# Side-chain requirements of a minibinder against the putative regulatory protein EII23_01380

A site that mixes hydrophobic side chains, exposed backbone and charged groups poses a difficult chemical problem. A binder must cover the nonpolar surface while compensating the polar groups for the water it displaces. The bacterial putative regulatory protein EII23_01380 presented such a site, spread across strands, helices and loops.

Target sequence: MARERVINIGFGNFVLAGRIVGMVSSASLPMKRLREDARAAGRLIDATQGRKTRSILITDSNHVILSAIQPETLSQRFAQEESS

Starting minibinder of 94 residues: SEIDRYAKELAKLLEKVYEAKPEDREKYLVEFLEKLVEVFNKISRKDRRKIVKRLLEKAEEYAKKGKYLPPIRLQGDGGGGIFEFPSPPSKENQ

Computed backbone of the complex, before any changes:
């Protein structure tokens, strides 16, 4: 069954859960090269509204998404039971 | 099988991340993640779970040797689960 679940990543931004390959903590792994490469290629999505980046998500389309939400919080949202 | 071959390739890249010098770790992690995305685009969602399970087993092998990476979380089946690599025991209690 196709996954249609969306996850709130802050400031009214959402991602399709099924498109996320992985997530890392920005404090632990700043991923500077990854972020710069994605920006240069037009594949960087900044969903922080200028706040401190706390999570870095990587999509199956090789997009890099920056969120100001703690990775532990996002992990809970990804693991959250789907009512539908 | 094809899935086993991909899993072995990814596991070798993950080994490079664990064995890397601190200054090279992000470089090899990026290589690992780029390959993971490539593989995920070639296989079914069901088979993604098999890949992630194999990678977690490799990470557990390193944890038994006391080697850890910063928290890395992988999605194994398109939305339901995030799999977290082993973390070190509390540093305050070491």
């Amino acid at each position: 069954m196709a996954r249609e679940r969306v996850i709130n990543i802050g400031f009214g931004n959402f991602v399709l859960a099924g498109r996320i390959v992985g997530m890392v903590s920005s404090a632990s792994l700043p991923m500077k090269r990854l972020r710069e490469d994605a920006r240069a290629a037009g594949r960087l999505i900044d969903a922080t509204q200028g706040r401190k980046t706390r999570s870095i998500l990587i999509t199956d389309s090789n997009h890099v998404i920056l969120s100001a939400i703690q990775p532990e919080t996002l992990s809970q949202r990804f693991a959250q039971e789907e009512s539908s | 099988s094809e899935i086993d071959r991909y899993a072995k390739e990814l596991a070798k890249l993950l080994e490079k991340v664990y064995e890397a010098k601190p200054e090279d770790r992000e470089k090899y992690l990026v290589e690992f993640l780029e390959k993971l995305v490539e593989v995920f685009n070639k296989i079914s969602r069901k088979d993604r779970r098999k890949i992630v399970k194999r990678l977690l087993e490799k990470a557990e092998e390193y944890a038994k040797k006391g080697k850890y990476l910063p928290p890395i979380r992988l999605q194994g089946d398109g939305g339901g689960g995030i799999f977290e690599f082993p973390s070190p025991p509390s540093k305050e209690n070491q």

All structures and outcomes described here were computational predictions, and none was tested by experiment. Each variant carried a mutation in the binder and was compared with the best design so far, from which it was made.

## The binder's first strand and second helix

Tryptophan in place of Gln75 lowered the predicted affinity. The glutamine, on the binder's first strand, had paired with the backbone of target Val21, hydrogen-bonded to the backbone of target Ala17 and rested against target Ile20 and Val21. The variant could not be placed reliably, perhaps because a rigid indole could not reproduce the fit of a slender amide.

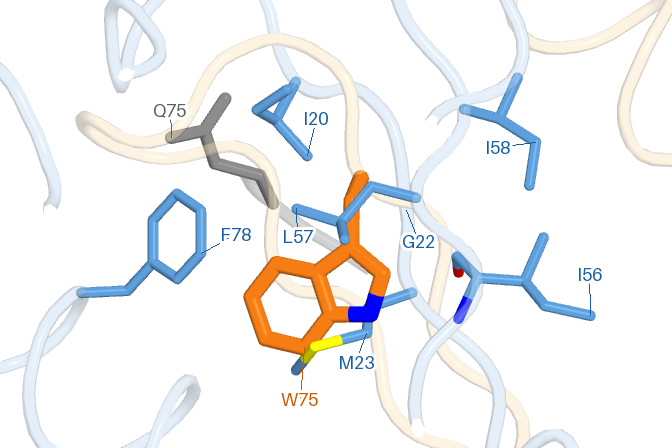
Tryptophan in place of Gln75, laid onto the earlier design's pose, with the old side chain gray, the new one orange and target residues including Ile20, Met23 and Phe78 blue. Throughout, dashed lines are the polar contacts of just the one model drawn; the text goes by what most predictions agree on, which may be fewer bonds.

With methionine in place of Val30, the binder was predicted to bind less readily. Valine, on the second helix, had leaned against target Leu34. No dependable pose emerged for the variant, so the cause was unclear, although extra nonpolar reach did not appear useful here.

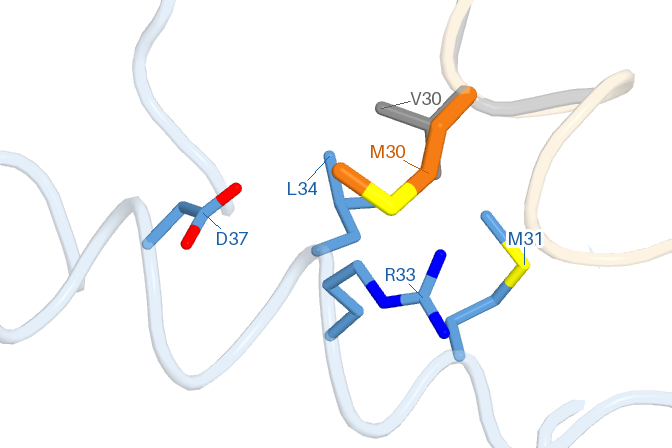
Methionine in place of Val30, with target Met31, Arg33, Leu34 and Asp37.

According to the model, leucine in place of Arg73 probably lowered affinity. The arginine had paired through its backbone with target Met23, touched target Pro71 and hydrogen-bonded to target Ser75. The variant's position was uncertain, but leucine lacked the length and hydrogen-bond donors that presumably let arginine reach that target helix.

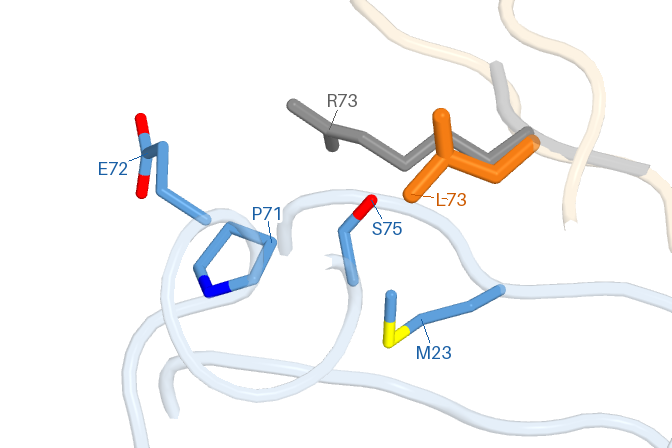
Leucine in place of Arg73, with target Met23, Pro71, Glu72 and Ser75.

The effect of asparagine in place of Ile72 was a large fall in predicted affinity. Isoleucine, in the loop just before the strand, had packed against target Val24, and no convincing complex was obtained without it. A polar amide would plausibly gain little by giving up water to face a valine.

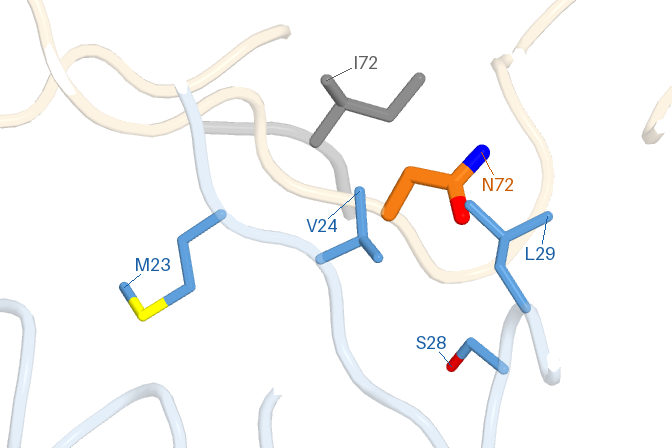
Asparagine in place of Ile72, laid onto the earlier design's pose, with target Met23, Val24, Ser28 and Leu29.

Given glycine in place of Leu74, the binder was expected to bind far less readily. This strand leucine had only grazed target Val21 and Gly22, yet the variant had no reliable pose. Such light contacts did not explain the loss, which suggested that leucine helped hold the binder's own strand in shape.

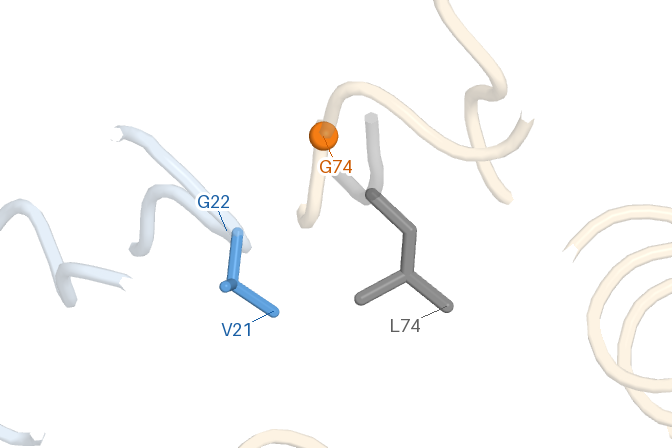
Glycine in place of Leu74, with target Val21 and Gly22.

By the model's estimate, glutamate in place of Arg73 probably reduced affinity. The arginine's contacts with target Met23, Pro71 and Ser75 gave way to an uncertain arrangement. Like leucine, glutamate was shorter and could not donate a side-chain hydrogen bond, and its charge may also have been unwelcome near target Glu72. The starting design remained the best so far.

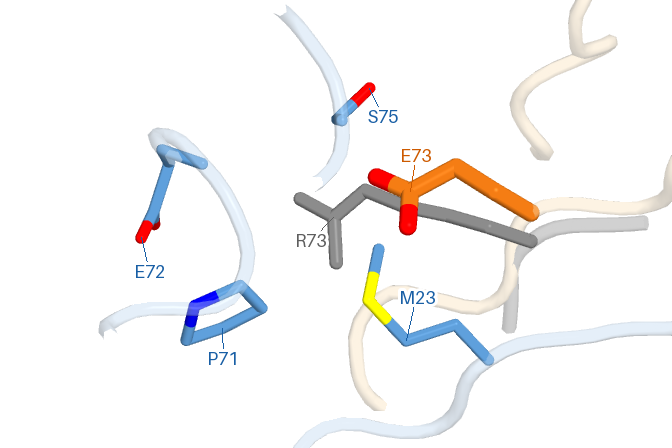
Glutamate in place of Arg73, with target Met23, Pro71, Glu72 and Ser75.

## The surfaces around target Asp60, Val21 and Met31

Lysine in place of Asn41 left the predicted affinity about the same. Asparagine, on the second helix, had hydrogen-bonded to the backbone of target Asp60, whereas lysine simply lay against that residue. Either the bond mattered little or a positive side chain near the aspartate compensated for it. The mutation was not retained.

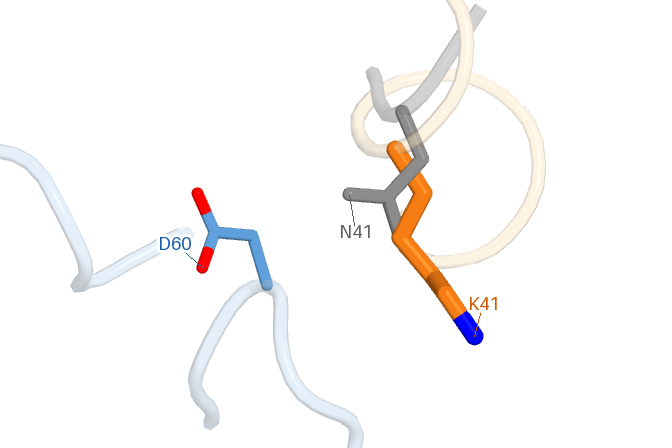
Lysine in place of Asn41, with target Asp60.

With proline in place of Gln75, the binder was computed to bind less readily. No trustworthy pose remained to compare with the glutamine's contacts at target Ala17, Ile20 and Val21. Proline, having neither a backbone NH nor a polar side chain, may have disturbed the strand pairing as well as removing the amide.

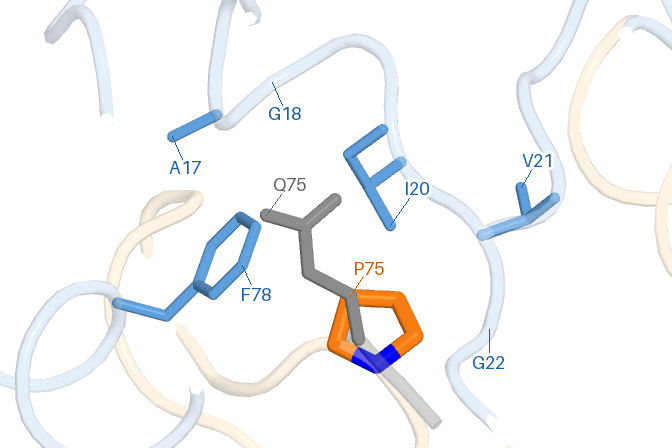
Proline in place of Gln75, with target residues including Ala17, Ile20 and Val21.

The model indicated that tryptophan in place of Leu36 probably did not alter affinity. Both residues packed against target Val21 from the second helix, and tryptophan added a hydrogen bond to its backbone. Binder Glu26 also bonded to the backbone of target Arg33, and binder Phe40 reached target Asp60. However, binder Arg48 lost its salt bridge to target Asp60, while binder Val37 and Gln75 drew away from target Val21 and Ile20, respectively. The changes seemed to cancel, and leucine was kept.

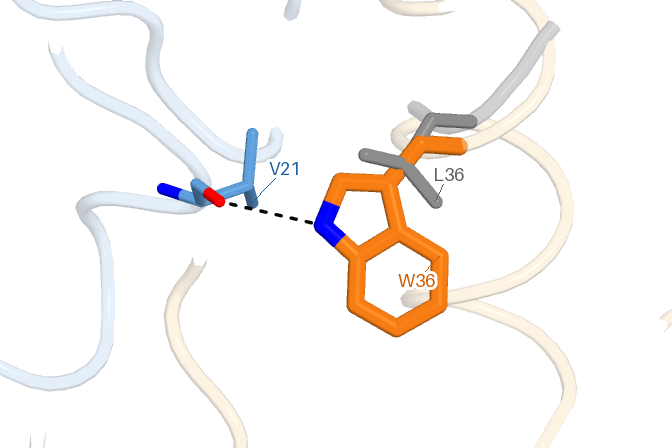
Tryptophan in place of Leu36, with target Val21.

Isoleucine in place of Glu26 kept the modelled affinity roughly unchanged. This second-helix position exchanged its packing and hydrogen bond at target Met31 for packing against target Leu29, Pro30, Arg33 and Leu34. Binder Pro71 gained backbone pairing with target Ser25, and binder Ile82 reached target Ala79. Among the losses were the contact of binder Pro70 with target Ser28 and the salt bridge from binder Arg48 to target Asp60. The broader packing apparently brought no net benefit, and glutamate stayed.

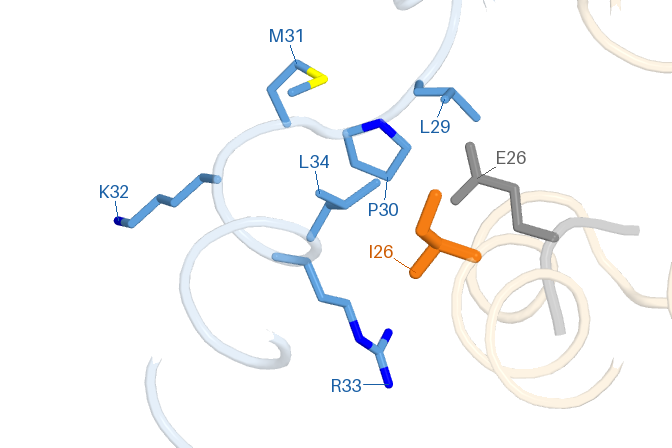
Isoleucine in place of Glu26, with the target segment from Leu29 to Leu34.

Carrying tyrosine in place of Phe40, the binder was predicted to bind more readily. The ring, on the second helix, still rested on target Val21. Elsewhere, binder Arg48 gained a hydrogen bond to the backbone of target Gly18, and binder Ile82 met target Ser75. The new hydroxyl formed no modelled hydrogen bond with the target, so its benefit may have been indirect. This variant became the best design so far.

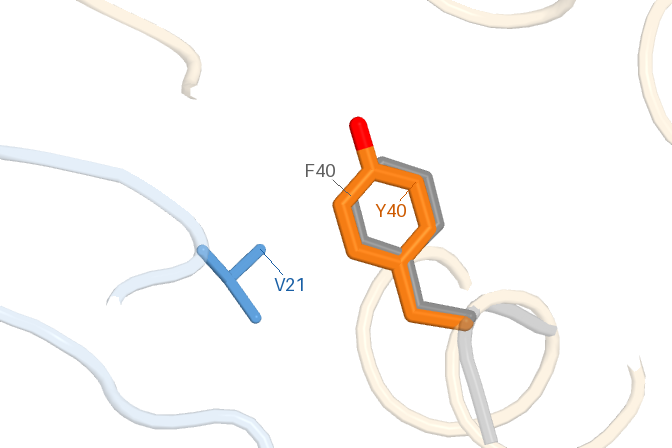
Tyrosine in place of Phe40, with target Val21.

In the Tyr40 design, the model suggested that tryptophan in place of Gln75 probably lowered affinity greatly. Glutamine had still touched target Ile20 and bonded to the backbones of target Ala17 and Val21. Once more the tryptophan variant lacked a credible pose, supporting the inference that this position needed a narrow, polar side chain. Gln75 was retained.

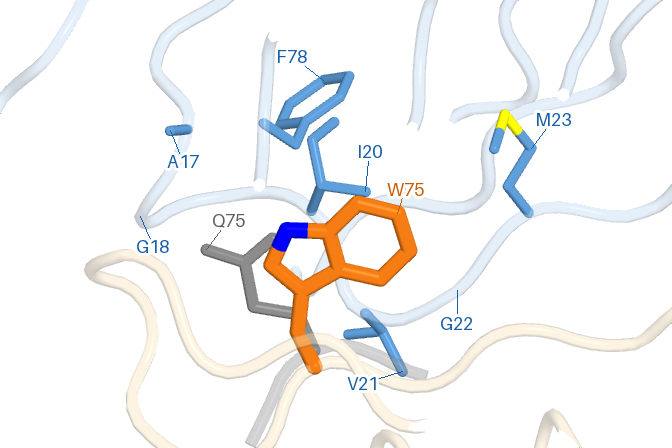
Tryptophan in place of Gln75, with target residues including Ala17, Ile20, Val21 and Phe78.

## The target helices bearing Phe78 and Arg33

Proline in place of Ile82 raised the predicted affinity by a large margin. Isoleucine had packed against target Met23, Ser75 and Phe78 from the loop after the strand. Proline kept the contacts with target Ser75 and Phe78, and the backbone of binder Gly78 gained a hydrogen bond to target Arg5. The proline ring may have restrained this glycine-rich loop while offering a compact nonpolar face to the phenylalanine. It was carried forward with Tyr40.

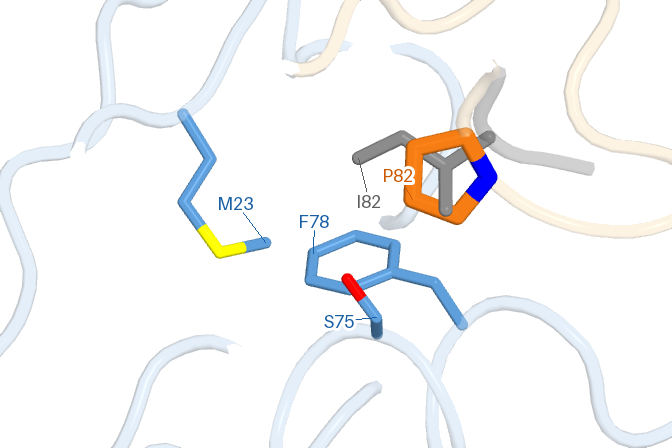
Proline in place of Ile82, with target Met23, Ser75 and Phe78.

With glutamate in place of Val30, the binder was expected to bind more readily. Where valine had touched only target Leu34, glutamate lay against target Met31, Arg33 and Leu34. It also hydrogen-bonded to the backbones of target Lys32, Arg33 and Leu34 and formed a salt bridge with that arginine. Nearby, binder Glu26 met target Pro30, binder Leu33 met target Leu34, and binder Glu34 gained its own salt bridge to target Arg33.

The carboxylate probably capped the start of the target helix, where backbone NH groups lacked helical partners. Methionine, although similar in length, had offered no comparable chemistry. Glu30 joined Tyr40 and Pro82 in the best design so far.

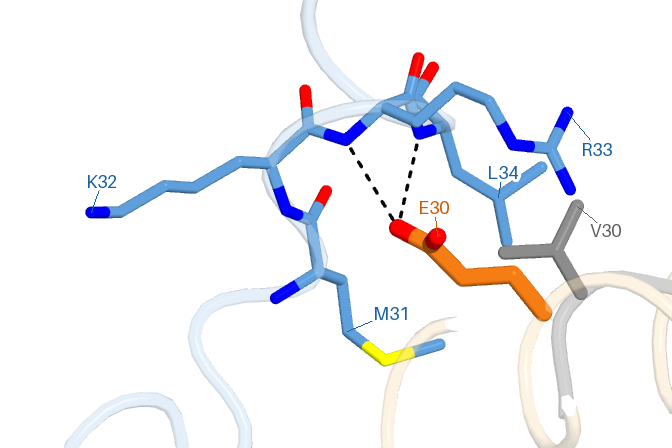
Glutamate in place of Val30, with target Met31, Lys32, Arg33 and Leu34.

## The binder's strand and its flanking loops

According to the model, methionine in place of Leu74 probably weakened affinity severely. Like leucine, it only brushed target Val21 and Gly22. Binder Val37 gained contact with target Asn62, but binder Arg45, Ile72 and Arg73 lost their packing against target Gly18, Leu29 and Pro71, respectively. Together with the glycine variant, this suggested that leucine's branched shape positioned other interface residues in a way that hydrophobicity alone could not. Leucine was kept.

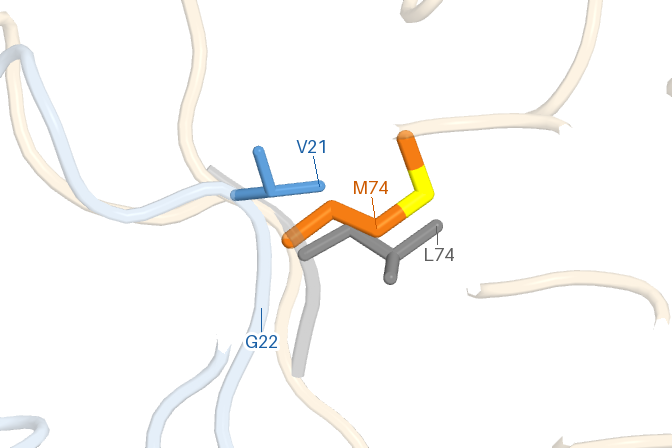
Methionine in place of Leu74, with target Val21 and Gly22.

Leucine in place of Gly81 caused a steep drop in computed affinity. The loop glycine had skimmed target Phe78 and Ala79, and leucine packed against the alanine. However, binder Arg48 and Arg73 no longer packed against target Asp60 and Pro71, respectively. The loop may have needed glycine's small size or backbone freedom to sit properly, and the mutation was set aside.

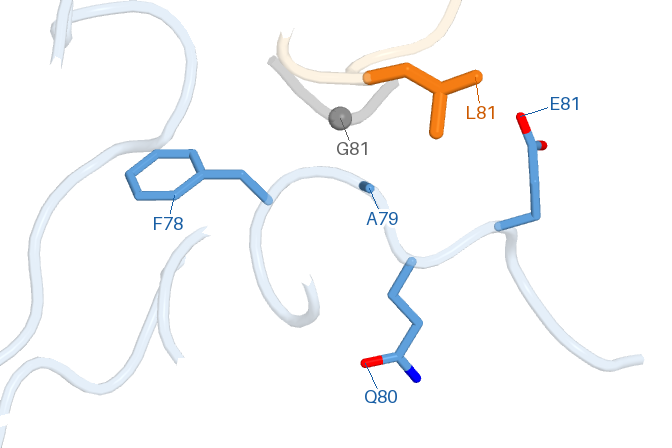
Leucine in place of Gly81, with target Phe78, Ala79, Gln80 and Glu81.

With lysine in place of Ile72, the binder was predicted to bind far less readily. Isoleucine had covered target Val24 and Leu29, whereas the variant could not be positioned with confidence. As with asparagine, the likely difficulty was a water-seeking group facing a nonpolar patch. Isoleucine therefore remained.

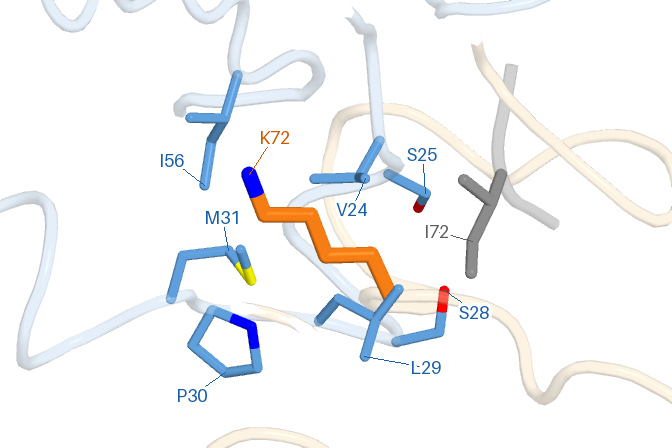
Lysine in place of Ile72, laid onto the earlier design's pose, with target residues including Val24, Ser28 and Leu29.

## The interface as a whole

The best design overall combined glutamate in place of Val30, tyrosine in place of Phe40 and proline in place of Ile82. It was predicted to bind far better than the starting design, and its interface was modelled with confidence.

Final sequence: SEIDRYAKELAKLLEKVYEAKPEDREKYLEEFLEKLVEVYNKISRKDRRKIVKRLLEKAEEYAKKGKYLPPIRLQGDGGGGPFEFPSPPSKENQ

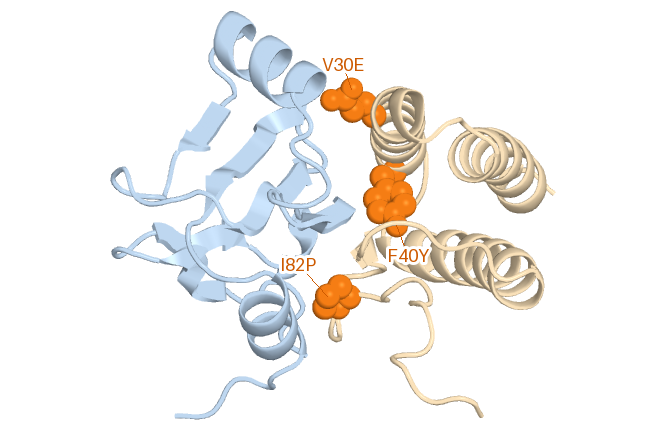
The whole final complex, with the target pale blue, the binder pale orange and the side chains that differ from the start shown as orange spheres.

The predictions favored a binder strand paired with the backbone of target Val21 and Met23. Along this stretch, they preferred a branched hydrophobic residue at Ile72, a long hydrogen-bond donor at Arg73, leucine's particular shape at Leu74 and a slender amide at Gln75. In the following loop, they favored a small, flexible Gly81 beside a rigid Pro82 facing target Phe78.

On the binder's second helix, the predictions favored a carboxylate at position 30, directed at target Arg33 and the neighboring backbone, and tyrosine at position 40 against target Val21. Binder positions 26, 36 and 41 each tolerated the alternative tried, without a clear gain.

The changes to avoid in the binder, on this computed evidence, were polar or charged residues at position 72, shorter side chains without donors at 73, tryptophan or proline at 75, and methionine at 30. Replacing Leu74 or adding bulk at Gly81 was also strongly disfavored, even though both residues made only light contact with the target.